Side-chain swaps in a minibinder against an archaeal SRPBCC protein

The target was an SRPBCC family protein from Archaea, or possibly one domain of it.

Target sequence: MKLTRWAGEAAHPHLDGAPTQAAFVPFTVEASRTVPHPLAEVWAVLDGFSDVGGWSSSIHRSWAEDASPTGGIGAQRGCELMPGRTVFEEIVAYEPRASMQIDVYRSIGLPITSMTSVYRVEAEGPNSTRVSGHASLELNLPPVLLKALQTRLDAKLSERIEQAFADLETEVLRRATSA

Starting binder sequence: SPTFDFFRYLESPPQLIDLLEDVYRKLEAMERRAEAAAEGDTEEARAARREFAESKRIVRDLLREPRAL

In silico complex, binder last:
């Protein structure tokens, strides 16, 4: 297979290596949370890549993209954040039961140039797991506007990751009590 | 607009309106500092003016969205 299914997007701007004045330095945010559950249970929620809309309060619905692996490197998901506003994400680095890197490779109806997130889990005990995340976001907006937004936007993005980890904990508990 | 929906996704009214008003004031302050620091009418100074004008226009348009108020 020639793998041309994602070639329909316009290819551009890194061909010449010149600095781009249109691109803002990415927003970079971090968060972590200790979840009172075994690592395997926490990881299982994250590892159900296309199921994220079933537990994240920030995602209206999600699905697996056609012809992508169900998990691990190359797994692709669509995440509809609100009607008509979708991000498409791919796992680009993966260490089972330890970490994954997720890149947004396409968005519909949002001013996102790029976004990458790294999520990690570490056991703190047999029933205690530290989950942490690091995300970088680049928006298609004028640089001085992004600078004016920076403190408020950094704070909100950190809140979103923290909320996602709270939702993750709720889902782990839900699965543990439904089994 | 896509830009409005992005910010609405992050902030609920009335916090969104407060954010946009604060950003507009910050753009004005940044613009005054850039003008005061400019050493003549260079292409760099003109590009900065255009960028501030575009940024203020974007924020004004967001504040005028029916769903913002």
């Amino acid at each position: 297979m020639k793998l041309t299914r994602w070639a329909g997007e316009a290819a551009h701007p890194h061909l010449d290596g010149a600095p781009t004045q249109a691109a803002f330095v990415p927003f970079t945010v971090e968060a972590s949370r200790t979840v009172p559950h075994p690592l395997a249970e926490v990881w299982a929620v994250l590892d159900g890549f296309s199921d994220v809309g079933g537990w994240s309060s920030s995602i209206h619905r999600s699905w697996a993209e056609d012809a992508s692996p169900t998990g691990g490197i190359g797994a692709q998901r669509g995440c509809e954040l609100m009607p008509g506003r979708t991000v498409f994400e791919e796992i680009v680095a993966y260490e089972p039961r330890a970490s994954m890197q997720i890149d947004v490779y396409r968005s519909i109806g949002l001013p996102i140039t790029s976004m990458t997130s790294v999520y990690r889990v570490e056991a703190e005990g047999p029933n205690s797991t530290r989950v942490s995340g690091h995300a970088s976001l680049e928006l298609n907006l004028p640089p001085v506007l992004l600078k004016a937004l920076q403190t408020r936007l950094d704070a909100k993005l950190s809140e979103r990751i923290e909320q996602a980890f709270a939702d993750l904990e709720t889902e782990v508990l839900r699965r543990a009590t439904s089994a | 607009s896509p830009t409005f929906d992005f910010f609405r996704y992050l902030e609920s009214p009335p916090q969104l309106i407060d954010l946009l008003e604060d950003v507009y004031r910050k753009l004005e302050a940044m613009e005054r500092r850039a003008e005061a620091a400019a050493e003549g009418d260079t292409e760099e100074a003109r590009a900065a003016r255009r960028e501030f004008a575009e940024s203020k226009r974007i924020v004004r348009d967001l504040l005028r969205e029916p769903r913002a108020l």

All structures and all effects on binding were obtained by computation, and none was measured by experiment.

The first candidate carried two swaps in the binder's second helix, D18G and V23K. Its predicted hold on the target loosened greatly relative to the parent, meaning the best design so far, here the starting sequence. D18 had only grazed target R152, whereas V23 had rested against target L149. The candidate could not be placed reliably on the target. A charged lysine beside leucine may have been costly, and glycine may have destabilized the helix, but the effects could not be separated. Both swaps were dropped.

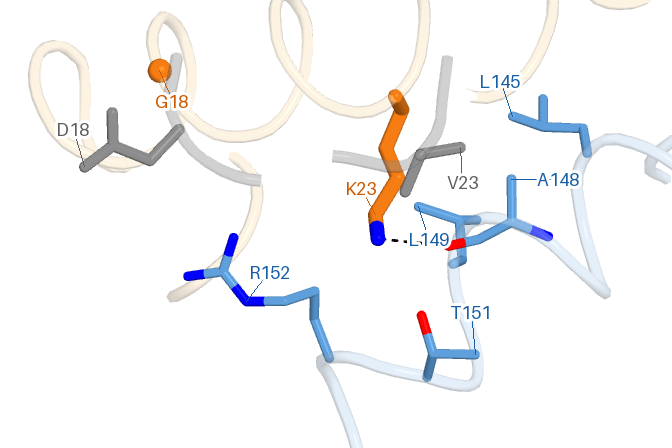
D18G and V23K are shown near target A148, L149 and R152, with old side chains in gray, new ones in orange and target residues in blue. Throughout, dashed lines are the polar contacts of just the one model drawn; a bond that most other predictions lack is treated as absent in the text.

L27F, farther along the same helix, seemed to hurt predicted binding severely and was discarded. L27 had nestled against V144, L145 and A148 on a target helix, and with phenylalanine no dependable binding arrangement emerged. Both side chains are hydrophobic, so the likely difficulty was fitting a larger, rigid ring into a space suited to leucine.

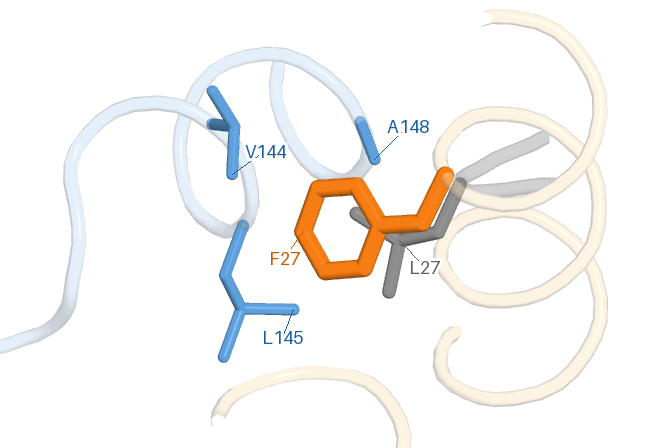
The L27F variant is laid onto the parent's pose beside target V144, L145 and A148.

When F7N was applied to the binder's first helix, computed binding went down. F7 had lain against target L141 and L149, but asparagine found no lasting contact, and the binder adopted a different pose. A small polar amide was probably a poor partner for these leucines. The parent was kept.

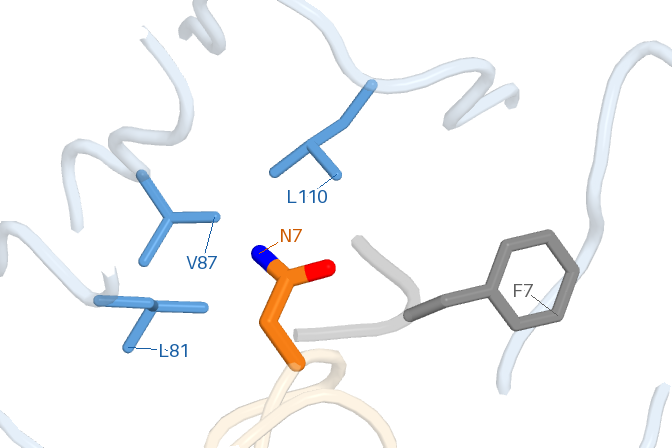
F7N is shown with target L81, V87 and L110, with the parent laid onto the new pose.

The E51Q candidate, altered in the third helix, was expected to bind about as well as the parent. E51 had touched target P142, P143 and V144 and formed a hydrogen bond to the V144 backbone. Glutamine preserved all of this except the P142 contact, suggesting that the negative charge was dispensable. The swap was not carried forward.

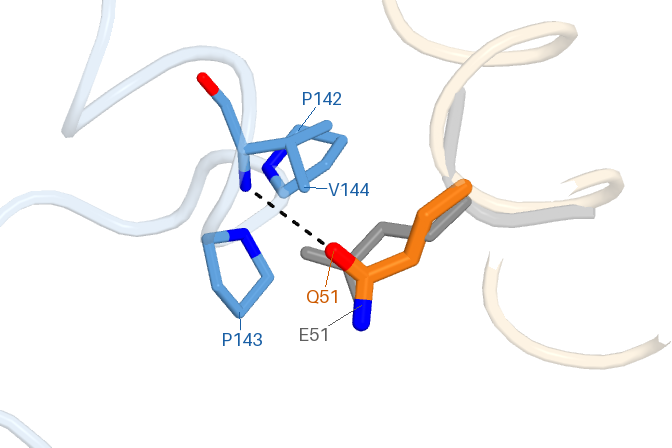
E51Q is shown beside target P142, P143 and V144.

E54R, one turn along that helix, was worth a look because it hardly moved predicted binding. Arginine leaned on target P142, which glutamate had only brushed. Meanwhile, binder E51 lost its contacts with target P142 and P143 and its hydrogen bond to the target backbone. The gain and losses may have cancelled, and the parent remained in place.

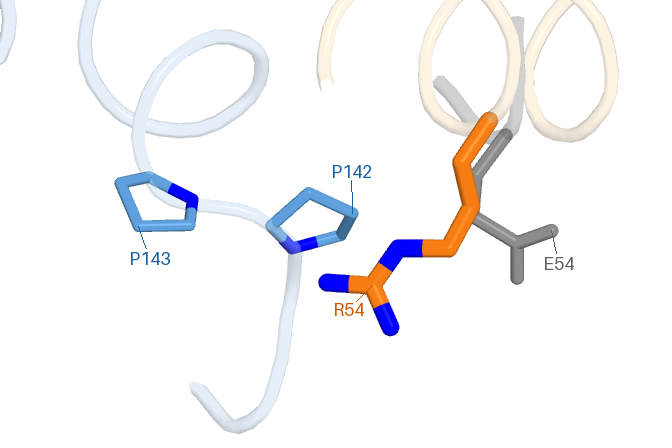
E54R is shown beside target P142 and P143.

With E51Q and I58R together in the third helix, the binder's modelled hold loosened sharply, and the pair was rejected. No reliable pose was found, so the new contacts were unknown. Because E51Q alone had been tolerated, suspicion fell on I58R. Isoleucine had covered target P142 and L145, a nonpolar patch with little to offer a long, charged side chain.

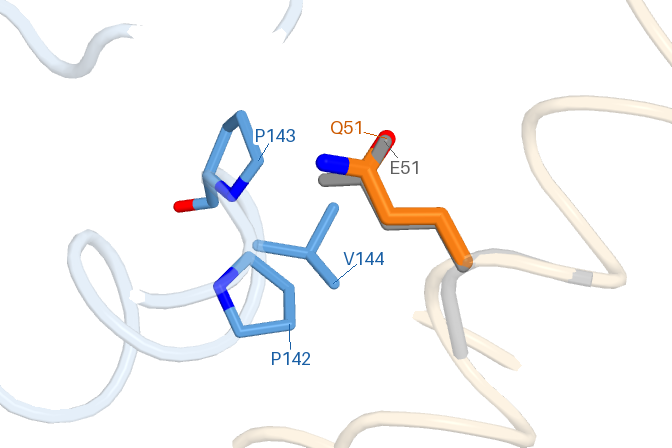
E51Q is shown near target P142, P143 and V144, with the variant laid onto the parent's pose.

L10W and E11Q, at the end of the first helix and in the following loop, appeared to do great harm to predicted binding. L10 had contacted target L157, and E11 had formed a salt bridge with target K156. In a shifted pose, tryptophan merely skimmed target M82, while glutamine hydrogen-bonded to the backbone of target S58 and L81. Binder V59 reached target L145, but binder P2 left target G109, and binder D5 no longer lay against target M82 and R85. The bulky tryptophan may have displaced the helix, although it was not tested alone. Neither swap was kept.

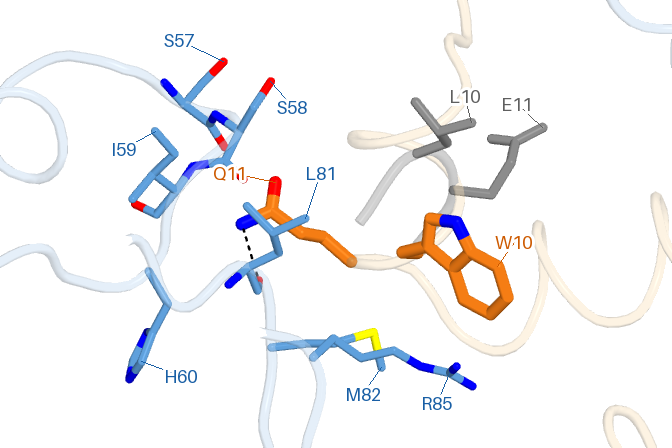
L10W and E11Q are shown with target S58, L81, M82 and R85, with the parent laid onto the new pose.

When D5Q in the first helix was combined with L19T in the second, computed binding stayed roughly flat. Glutamine still touched target R85 but gave up aspartate's salt bridge to it and the contact with target M82. Threonine kept leucine's contact with target R152 and added a hydrogen bond. Elsewhere, binder P2 met target L110, and the salt bridge from binder E11 to target K156 disappeared. These changes may have been minor or may have offset one another. The parent was retained.

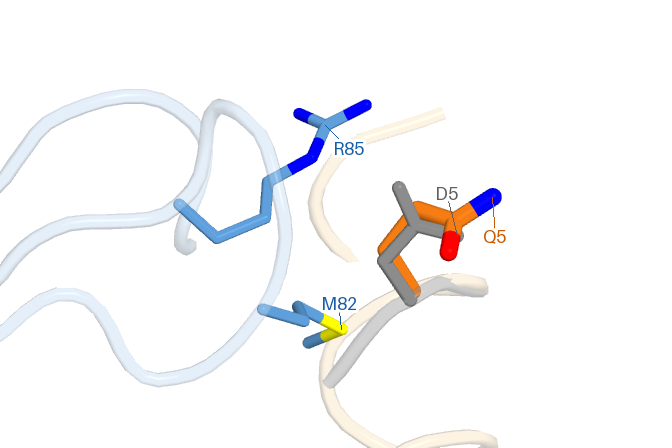
D5Q is shown beside target M82 and R85.

The candidate with P2E and F7L, both in the first helix, was expected to bind more tightly than the parent. Glutamate kept proline's contact with target G109 and extended to target L110. Leucine gave up phenylalanine's contacts with target L141 and L149 and only just reached target L153. Nearby, binder T3 settled against target L141 and binder F6 against target L137, while binder D5 lost target M82. A smaller residue that was still hydrophobic, unlike the earlier asparagine, may have let the helix seat better, but neither swap could be credited alone. This candidate became the parent.

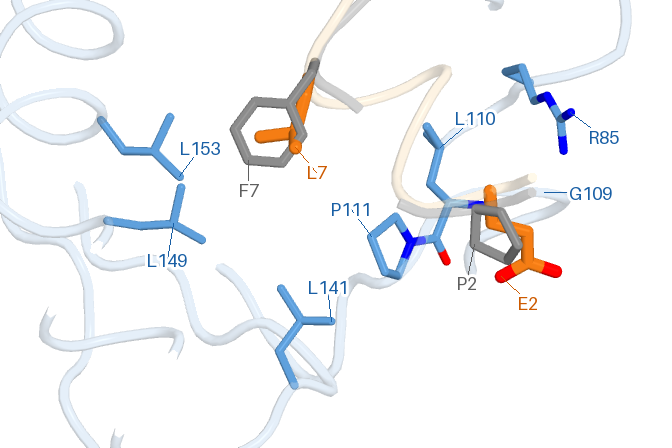
P2E and F7L are shown with target G109, L110, L141, L149 and L153.

S55A, in the third helix, merited a look because it left predicted binding about where it was. Alanine sat against target L145 just as serine had, so the hydroxyl group apparently contributed little. The swap was not adopted.

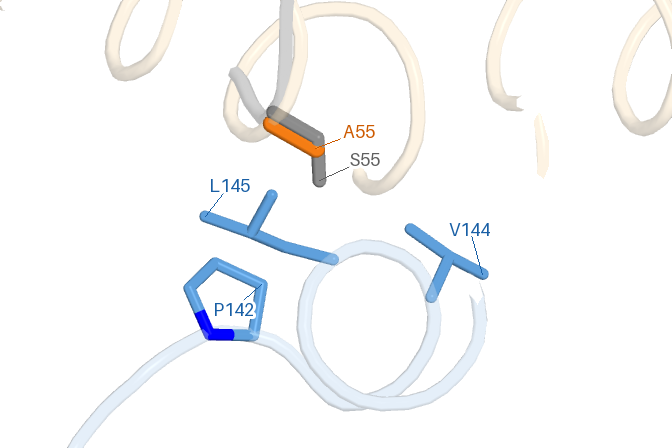
S55A is shown beside target P142, V144 and L145.

With E11Y, in the loop after the first helix, the binder's predicted hold tightened. In this parent, E11 had formed salt bridges with target R152 and K156. Tyrosine surrendered them but stayed against K156 and hydrogen-bonded to the R152 backbone. Binder D18 now paired with the charge of R152, and binder L10 gained contacts with target K156 and R160. The ring plausibly suited the hydrocarbon stretch of the lysine, while another acid took over at the arginine. E11Y joined P2E and F7L in the parent.

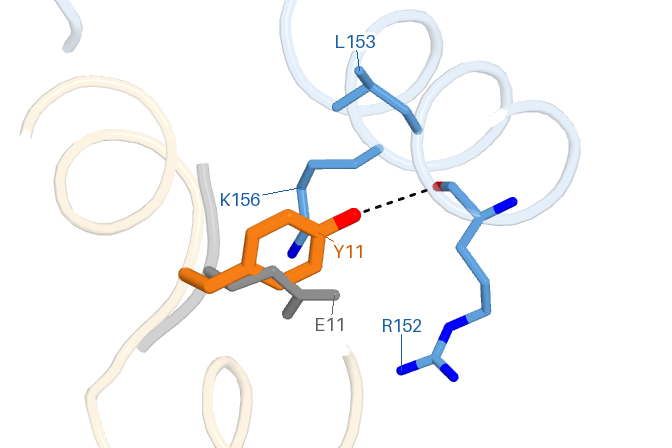
E11Y is shown beside target R152, L153 and K156.

E54Q and S55I, neighbours in the third helix, seemed to hurt modelled binding and were set aside. Glutamine lost the contact that E54 made with target P142 in this parent. Isoleucine touched target P142, V144 and L145, where serine had met only L145, but the pose shifted. Binder F6 and R8 gained target L153 and M82, respectively, while binder L27, M30 and E51 lost target L145, A148 and P142. Since arginine at position 54 and alanine at position 55 had been tolerated, the branched isoleucine may have acted as a wedge, though its effect was not isolated.

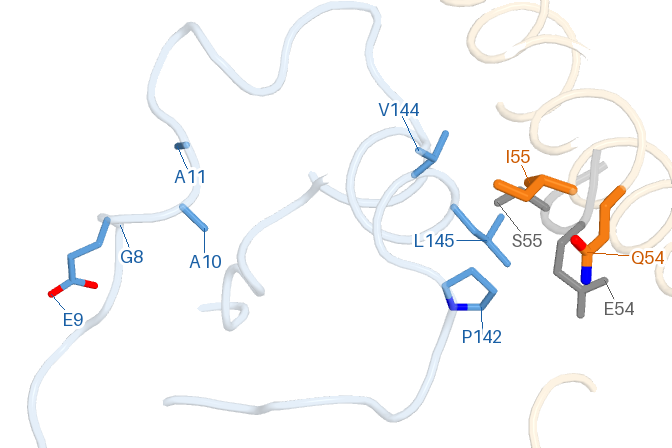
E54Q and S55I are shown with target P142, V144 and L145, with the parent laid onto the new pose.

When E44P was introduced into the third helix, computed binding stayed essentially level. Neither residue made a persistent contact with the target. Proline often disrupts helices, and the contacts did not explain why it was tolerated here. The parent kept E44.

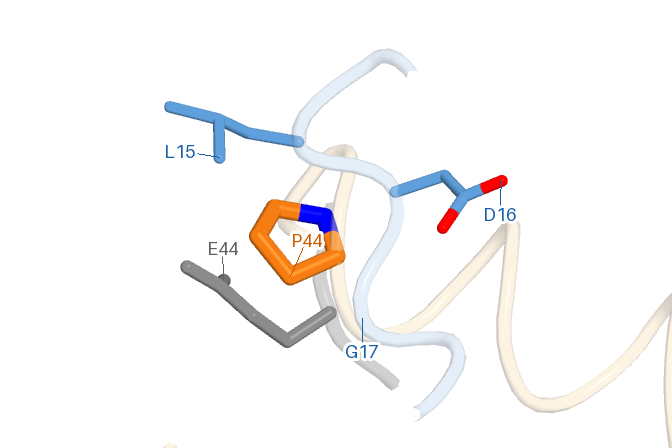
E44P is shown with target L15, D16 and G17.

The Y11F candidate was expected to bind about as tightly as the parent. Removing the hydroxyl from this loop residue eliminated the hydrogen bond to the backbone of target R152 but left the ring against target K156. This suggested that the earlier gain owed more to the aromatic ring than to that bond. Tyrosine was retained.

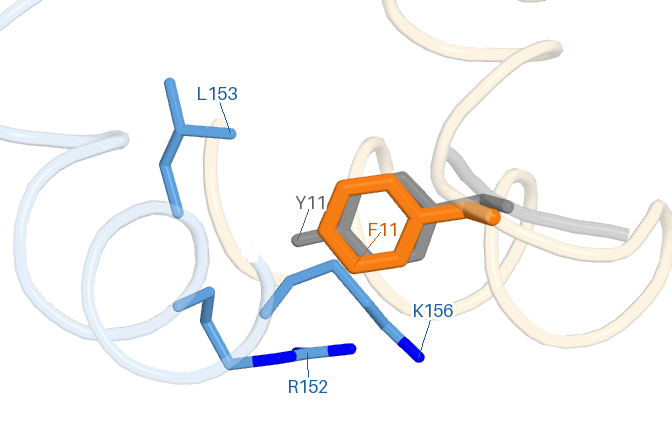
Y11F is shown beside target R152, L153 and K156.

L19Y, in the second helix, was worth a look because it impaired predicted binding. Tyrosine preserved leucine's contacts with target L149 and R152 and even added a hydrogen bond to the L149 backbone, so the contacts did not account for the decline. Crowding was one possibility, given that the smaller threonine had been tolerated alongside D5Q. The swap was dropped.

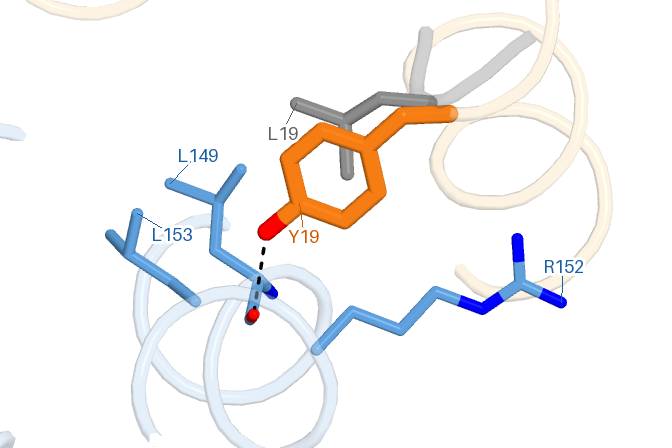
L19Y is shown beside target L149, R152 and L153.

The best design overall therefore carried P2E, F7L and E11Y. It was predicted to bind far better than the starting design, and its interface was modelled with confidence.

Final binder sequence: SETFDFLRYLYSPPQLIDLLEDVYRKLEAMERRAEAAAEGDTEEARAARREFAESKRIVRDLLREPRAL

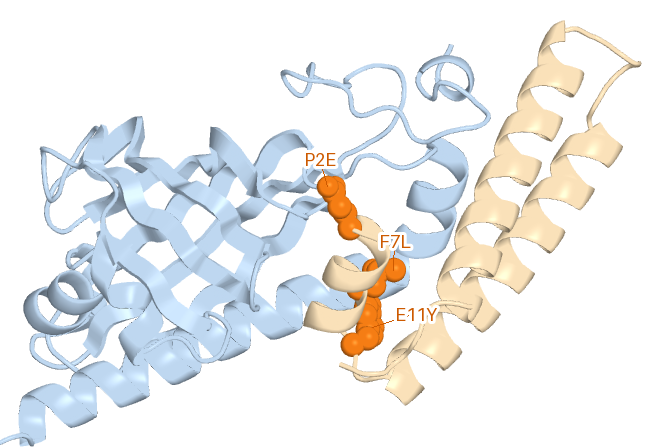
The whole final complex is shown with the target in pale blue, the binder in pale orange and the side chains from P2E, F7L and E11Y as orange spheres.

Against this target, the predictions favored a largely hydrophobic interface with some charge pairing. In the binder's first helix, aromatic F6 covered target L110, P111, L137 and L139, Y9 engaged target S58, L81 and M82, and aliphatic L10 met target K156, L157 and R160, although F6 and Y9 were never varied. Glutamate at position 2 and leucine at position 7 were favored as a pair, as was an aromatic ring at position 11 against target K156. Binder L19, V23, L27, M30 and I58 supplied nonpolar side chains of moderate size along the target stretch from P142 to R152, and either serine or alanine suited position 55. Among the binder's acids, D18 and D22 paired with target R152 and D5 with target R85, though the charges at positions 5 and 51 appeared dispensable.

The predictions argued against asparagine at binder position 7 and against aromatic replacements for L19 or L27. With less certainty, because the swaps came in pairs, they also disfavored positive charge at positions 23 and 58, glycine at 18, and added bulk at 10 and 55. Overall, they favored side chains that fitted the existing pose over those that made new contacts while displacing it.